Interviewer: What surface does this minibinder cover on its target, a DUF6527 family protein from Stenotrophomonas?

The target sequence: MRILDSILNAFRRATSYIRGDLKVISMQGDQLPERFRNRHAVLMVDHGEQWSLGLNCPCGCGEVIELLLVEEVDQNWSLHIDQIGRPTLKPSIWKSTGCRSHFWVTNGQIKWCA

The starting binder: MRSRSELLREAYDLAVEIVSASGVSPARREALIERMMRTFEEALDESGDPDRALRRAALLVRQLIEFPLAEN

Predicted structure:
């Protein structure tokens, strides 16, 4: 069973990689790096707390989306990271300016809203 | 070393810059500036690090402007 679990996880990671799912990469501090890969969701961890999550807008406009995760503010996103490092975000992301993209992030996949 | 009132002025100037560039209504601009100042002061009191406090407050206000519906 342990060997089967390892094989299944390797298969899930490979499938996720081929599909291009977002993967969470953790970094220390409160400021996103200037540039990061489109397939990464950068989790900023500051003083031991999840501070923010950064992602490149999936529409391709080149804008970076930075979402505040800290619980001390009354307007934050919740982040769940699955066993293979894929993010799920709630609520949806709905930009009010620029490209105005509207989508969910579920298990590292972009689910566009109509 | 900057005094508390100098730090509050710097935060206010940044809040006005962010909010003025956003195109939000005049009433919403005033509320967002007030929110940024409150968040800045709270974060400053907690950490004693004005640059970190300012980045936190600015990120919150930019988020409120960009994602007004995310709150619900």
């Amino acid at each position: 069973m342990r060997i089967l679990d390892s094989i299944l996880n390797a298969f899930r990671r490979a499938t996720s990689y081929i599909r291009g799912d977002l993967k969470v990469i953790s970094m220390q501090g409160d400021q996103l790096p200037e540039r990061f890969r489109n397939r990464h969701a950068v989790l900023m961890v500051d003083h031991g707390e999840q501070w923010s999550l950064g992602l490149n807008c999936p529409c391709g406009c080149g804008e970076v989306i930075e979402l505040l995760l800290v619980e001390e503010v009354d307007q934050n996103w919740s982040l769940h990271i699955d066993q293979i490092g894929r993010p799920t975000l709630k609520p949806s992301i709905w930009k009010s300016t620029g490209c105005r993209s509207h989508f969910w992030v579920t298990n590292g996949q972009i689910k566009w809203c109509a | 070393m900057r005094s508390r009132s100098e730090l509050l002025r710097e935060a206010y100037d940044l809040a006005v810059e962010i909010v003025s560039a956003s195109g939000v209504s005049p009433a919403r601009r005033e509320a967002l500036i007030e929110r940024m100042m409150r968040t800045f002061e709270e974060a400053l009191d907690e950490s004693g690090d004005p640059d970190r406090a300012l980045r936190r407050a600015a990120l919150l206000v930019r988020q409120l402007i960009e994602f007004p519906l995310a709150e619900n």

Designer: It covers strands and loops bearing tryptophans, aliphatic side chains and acidic residues, mainly using its third helix and tail. Every structure and outcome here is predicted, and no binding has been measured.

Interviewer: The first step is binder E66→L. The glutamate touches target K95 and hydrogen-bonds to S96 and T97. Is it an improvement?

Designer: No, a predicted regression. Leucine keeps the backbone bonds to S96 but loses K95 and T97, probably suiting this polar loop less well.

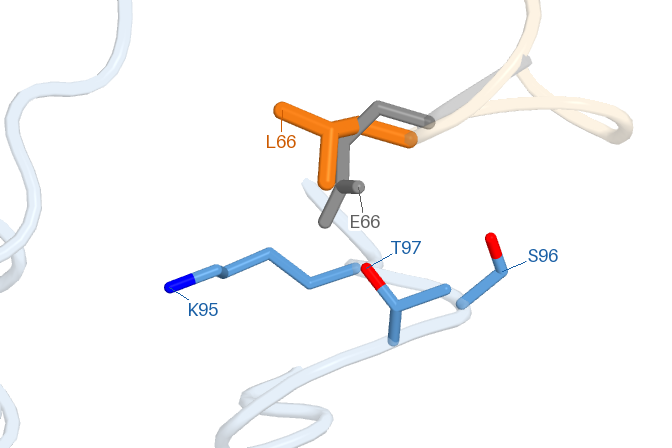
Binder E66→L near target K95, S96 and T97, with the old side chain gray, the new orange and target residues blue. Only one of the repeated predictions is pictured each time, with dashes for its possible hydrogen bonds; the discussion ignores those that don't recur across predictions.

Interviewer: Evaluate E66→T, replacing the same glutamate.

Designer: Predicted affinity decreases. Threonine retains K95 and S96 but misses T97. Polarity alone seems insufficient; the negative charge may matter near the target's lysine.

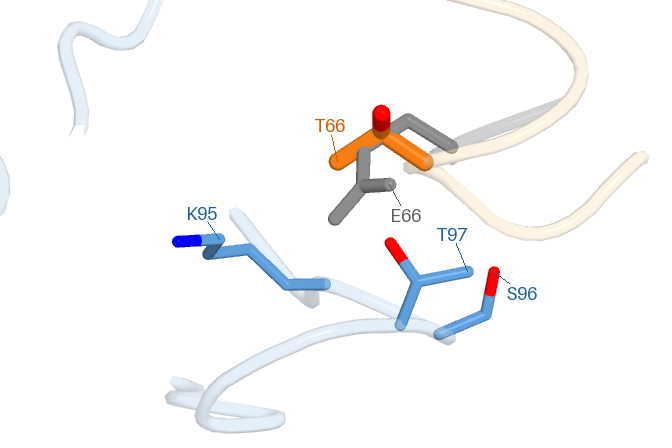
Binder E66→T near target K95, S96 and T97.

Interviewer: Binder R55 forms a salt bridge with target D30 and touches Q31. R55→K: good idea or bad?

Designer: Bad here; modelled binding drops. The complex has no reliable placement, so the cause is unclear.

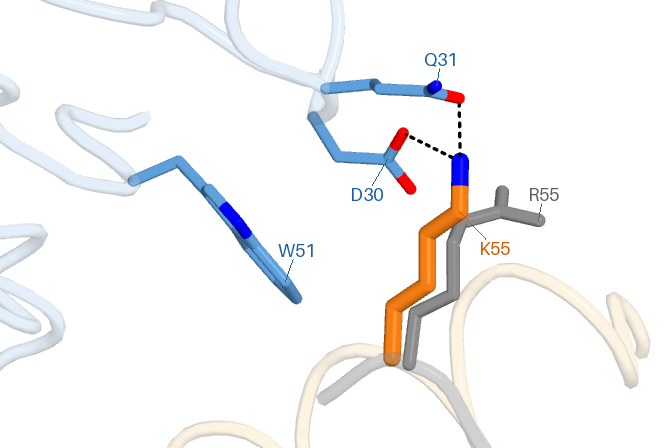
Binder R55→K near target D30, Q31 and W51.

Interviewer: Binder L59 rests on target E66 and L68. Does L59→Y strengthen the hold?

Designer: No, predicted binding gets much weaker. The binder's position becomes uncertain, though a bulky ring may crowd this spot.

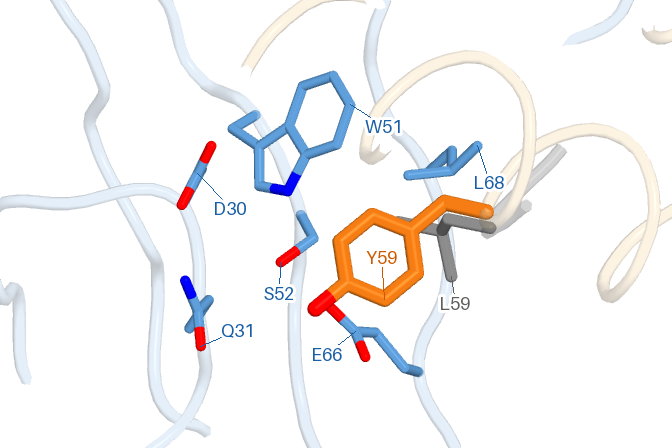
Binder L59→Y near target W51, E66 and L68.

Interviewer: Binder R52 pairs with target D46 and touches H47, while binder P68 lies against target S96. Is R52→M with P68→T an improvement?

Designer: No, a computed regression, without dependable contacts. Methionine cannot form the salt bridge and threonine may loosen the tail, but neither replacement is isolated.

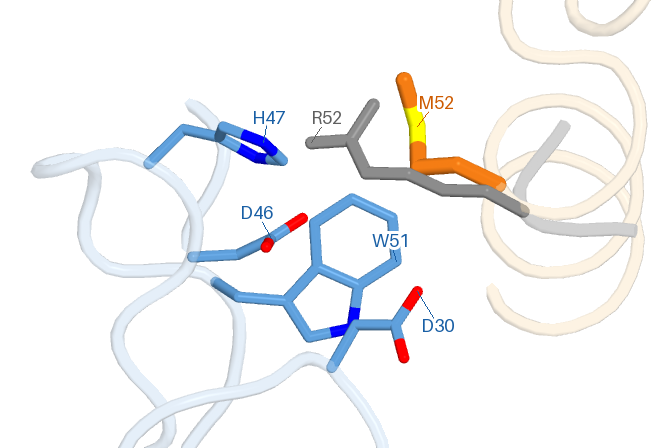
Binder R52→M near target D46, H47 and W51.

Interviewer: Evaluate F67→R. This binder phenylalanine nestles among target L67, W77, I93, W94 and K95.

Designer: Predicted affinity decreases sharply. No trustworthy arrangement emerges; presumably this largely hydrophobic pocket tolerates a charge poorly.

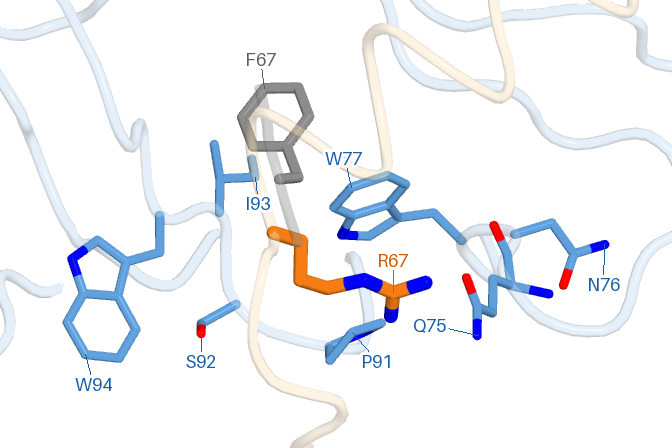
Binder F67→R near target W77, I93 and W94.

Interviewer: R52→I with L69→N replaces the binder's partner for target D46 and a leucine touching target W94. Good idea or bad?

Designer: Bad; modelled binding drops steeply, and the docking is uncertain. Losing either the charge or the hydrophobic contact could be responsible.

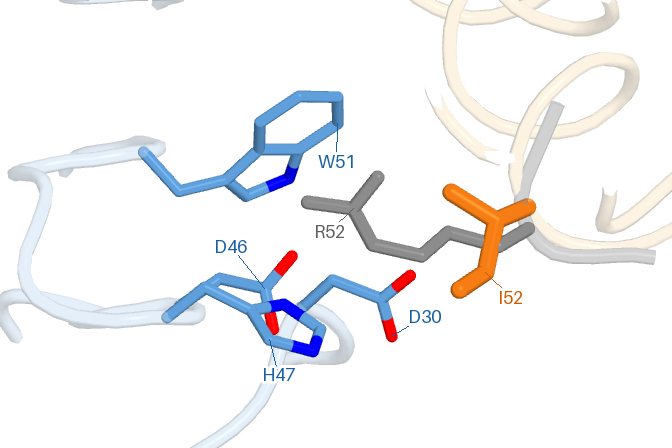
Binder R52→I near target D46, H47 and W51.

Interviewer: Does L69→I alone, at that contact with target W94, strengthen the hold?

Designer: No, predicted binding stays roughly level. Isoleucine finds no lasting partner, suggesting that the leucine's contact contributes little.

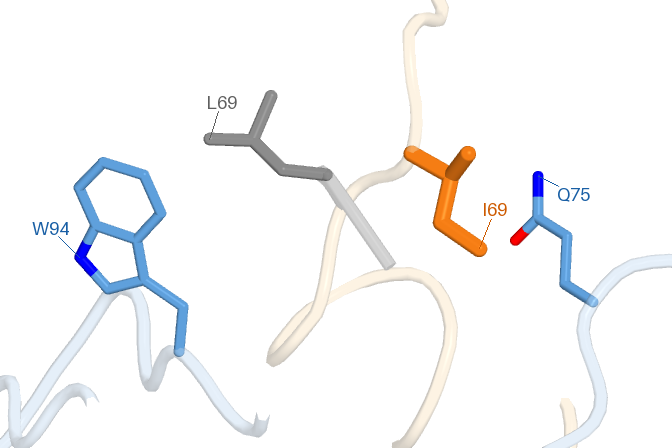
Binder L69→I near target Q75 and W94.

Interviewer: Binder Q63 hydrogen-bonds to the backbone of target L68 and Q75 and touches W77. Is Q63→F an improvement?

Designer: No, a predicted regression. The ring meets target L67, L68 and W77 but cannot supply those hydrogen bonds, which the extra packing apparently fails to make up for.

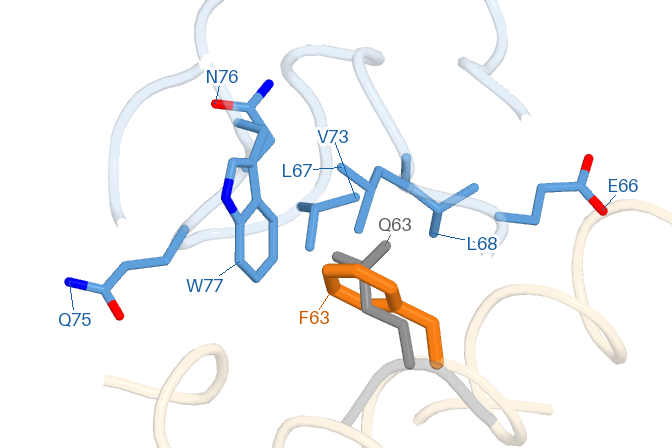
Binder Q63→F near target L67, L68, Q75 and W77.

Interviewer: Evaluate P68→H with A70→P. The original proline touches target S96, and the alanine target W77.

Designer: Predicted affinity increases, and this pair replaces the start as the running best. H68 lies against target W94 and S96 and bonds backbone to backbone with W94, while P70 only grazes Q75 and P91. Binder R35 gains a bond to target Q75, though binder E66 loses T97, and F67 and L69 lose W94. The tail may sit better, but the credit cannot be divided.

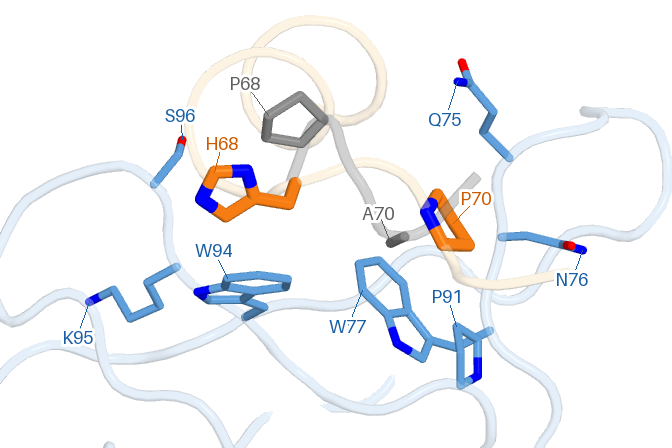
Binder P68→H and A70→P near target Q75, P91, W94 and S96.

Interviewer: Binder Q63 still bonds to the backbone of target L68 and Q75, touching L68 and W77. Q63→N: good idea or bad?

Designer: Good; predicted affinity rises greatly, and it joins the running best. Asparagine bonds to the backbone of target E66 and L68 and still touches W77, while binder F67 regains W94. The shorter amide probably fits the strand's edge better.

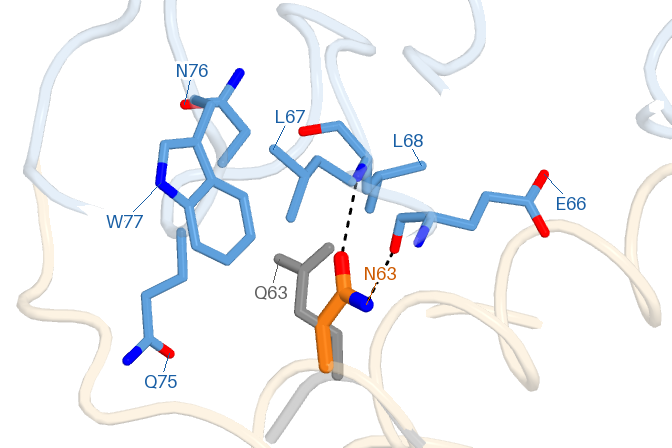
Binder Q63→N near target E66, L68, Q75 and W77.

Interviewer: On this background, binder R55 still contacts target D30 and Q31. Does R55→K strengthen the hold?

Designer: No, modelled binding barely moves, and arginine stays. Lysine keeps the D30 salt bridge and touches W51. The same replacement hurt earlier, so perhaps the revised interface is more forgiving.

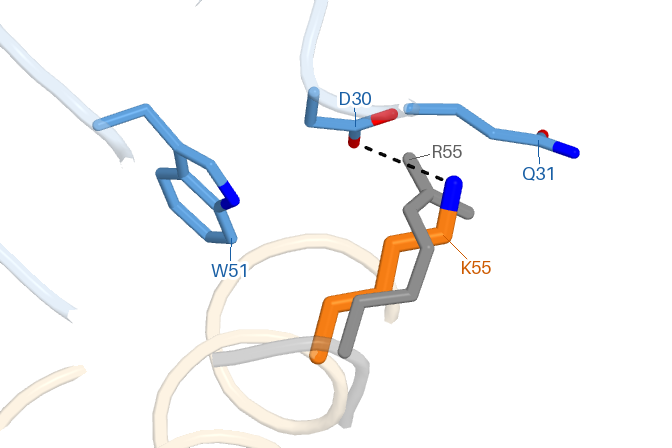
Binder R55→K near target D30, Q31 and W51.

Interviewer: Binder E66 now holds only target S96, through backbone bonds. Is E66→D an improvement?

Designer: No, it is predicted to be neither better nor worse, so glutamate remains. Aspartate keeps S96 and restores the T97 bond, suggesting that charge matters more than that bond.

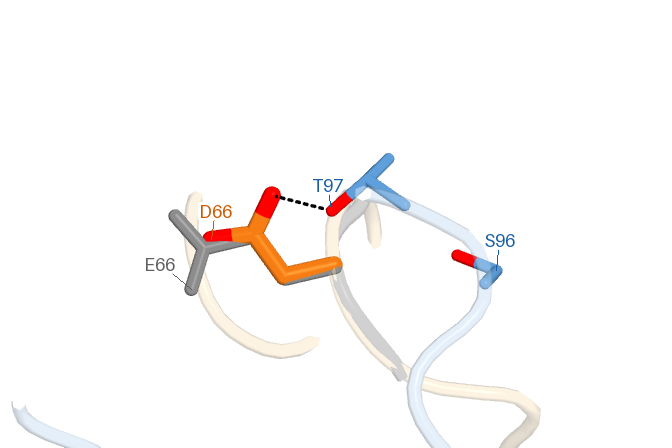
Binder E66→D near target S96 and T97.

Interviewer: Evaluate L59→R, where the leucine still rests on target E66 and L68.

Designer: Predicted affinity decreases. Arginine keeps both, touches W51 and forms a salt bridge with target E66, but binder R35 loses its bond to target Q75. As with tyrosine, a larger, more polar residue seems to fit less well.

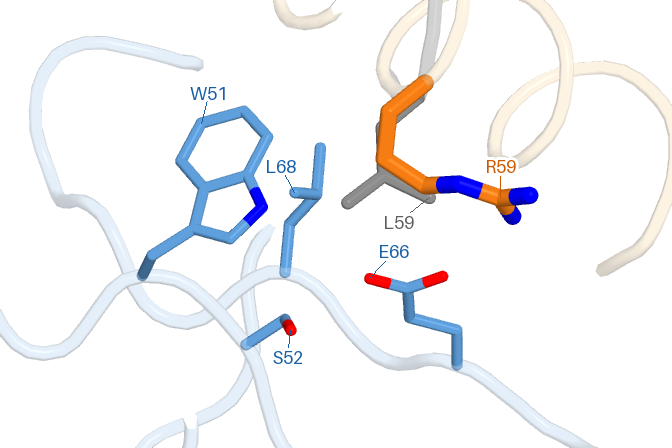
Binder L59→R near target W51, E66 and L68.

Interviewer: Binder R56 now pairs with target E49 and touches W51 and V70. R56→L: good idea or bad?

Designer: Good; computed affinity rises, and it enters the running best. Leucine settles against target W51, L68, V70 and V73, a hydrophobic patch that probably prefers it to a charge. Binder R52 also switches from target D46 to E72, and binder L59 gains W51.

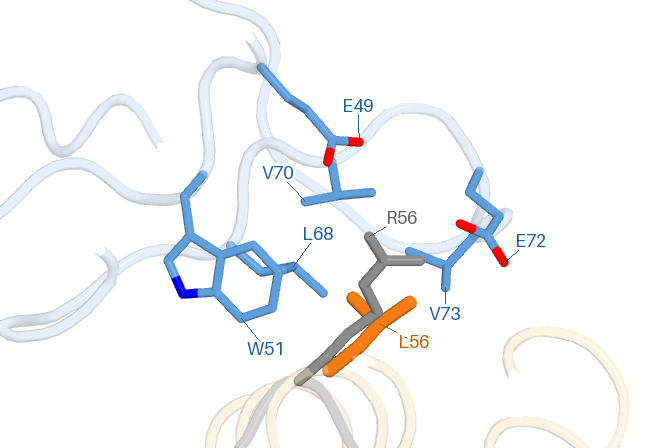
Binder R56→L near target W51, L68, V70 and V73.

Interviewer: Binder H68 touches target S96 and W94, bonding to the latter's backbone. Does H68→R strengthen the hold?

Designer: No, predicted binding holds steady, and histidine stays. Arginine preserves the W94 packing and backbone bond, which may explain the tolerance.

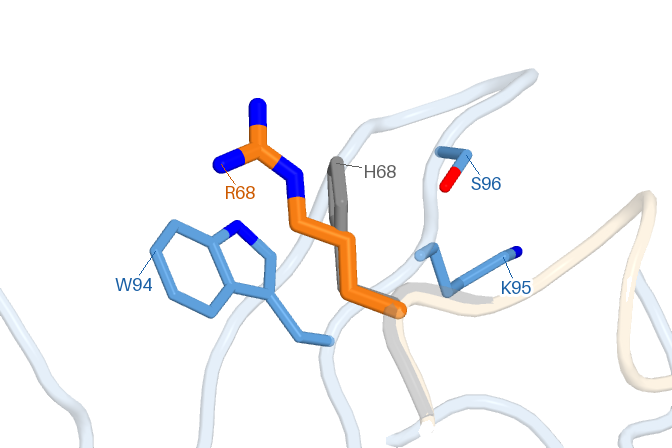
Binder H68→R near target W94, K95 and S96.

Interviewer: Which design comes out best overall?

Designer: The one carrying R56→L, Q63→N, P68→H and A70→P. It is predicted to bind far better than the start, with a confidently modelled interface.

Its sequence: MRSRSELLREAYDLAVEIVSASGVSPARREALIERMMRTFEEALDESGDPDRALRLAALLVRNLIEFHLPEN

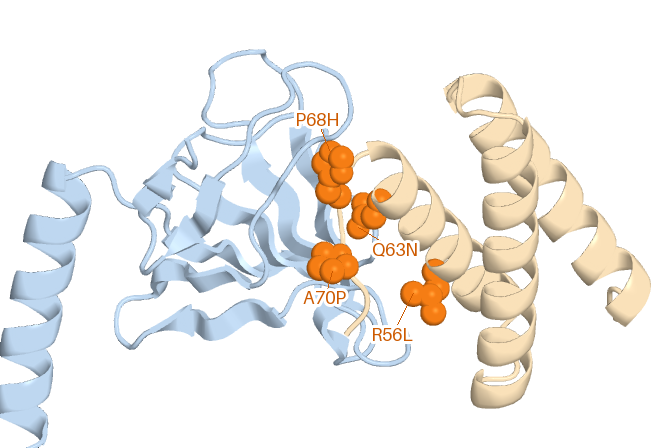
The final complex, with the target pale blue, the binder pale orange and changed side chains as orange spheres.

Interviewer: What does this target want from a binder?

Designer: The predictions favor leucines at binder positions 56 and 59 over the patch around target W51 and L68, a short amide at 63 for the strand's backbone, and phenylalanine at 67 in the pocket by target W77 and I93. Around that core, they favor an acidic residue at 66 and a tail whose backbone pairs with target W94 and S96, with histidine or arginine at 68 alongside proline at 70. Binder arginines 35, 52 and 55 meet the acidic rim, although their individual worth is less certain.

They disfavor large polar residues at 59, an aromatic ring at 63, leucine or threonine at 66, and arginine at 67. An added salt bridge does not guarantee better predicted binding: on this target's hydrophobic patch, a well-fitting leucine fares better.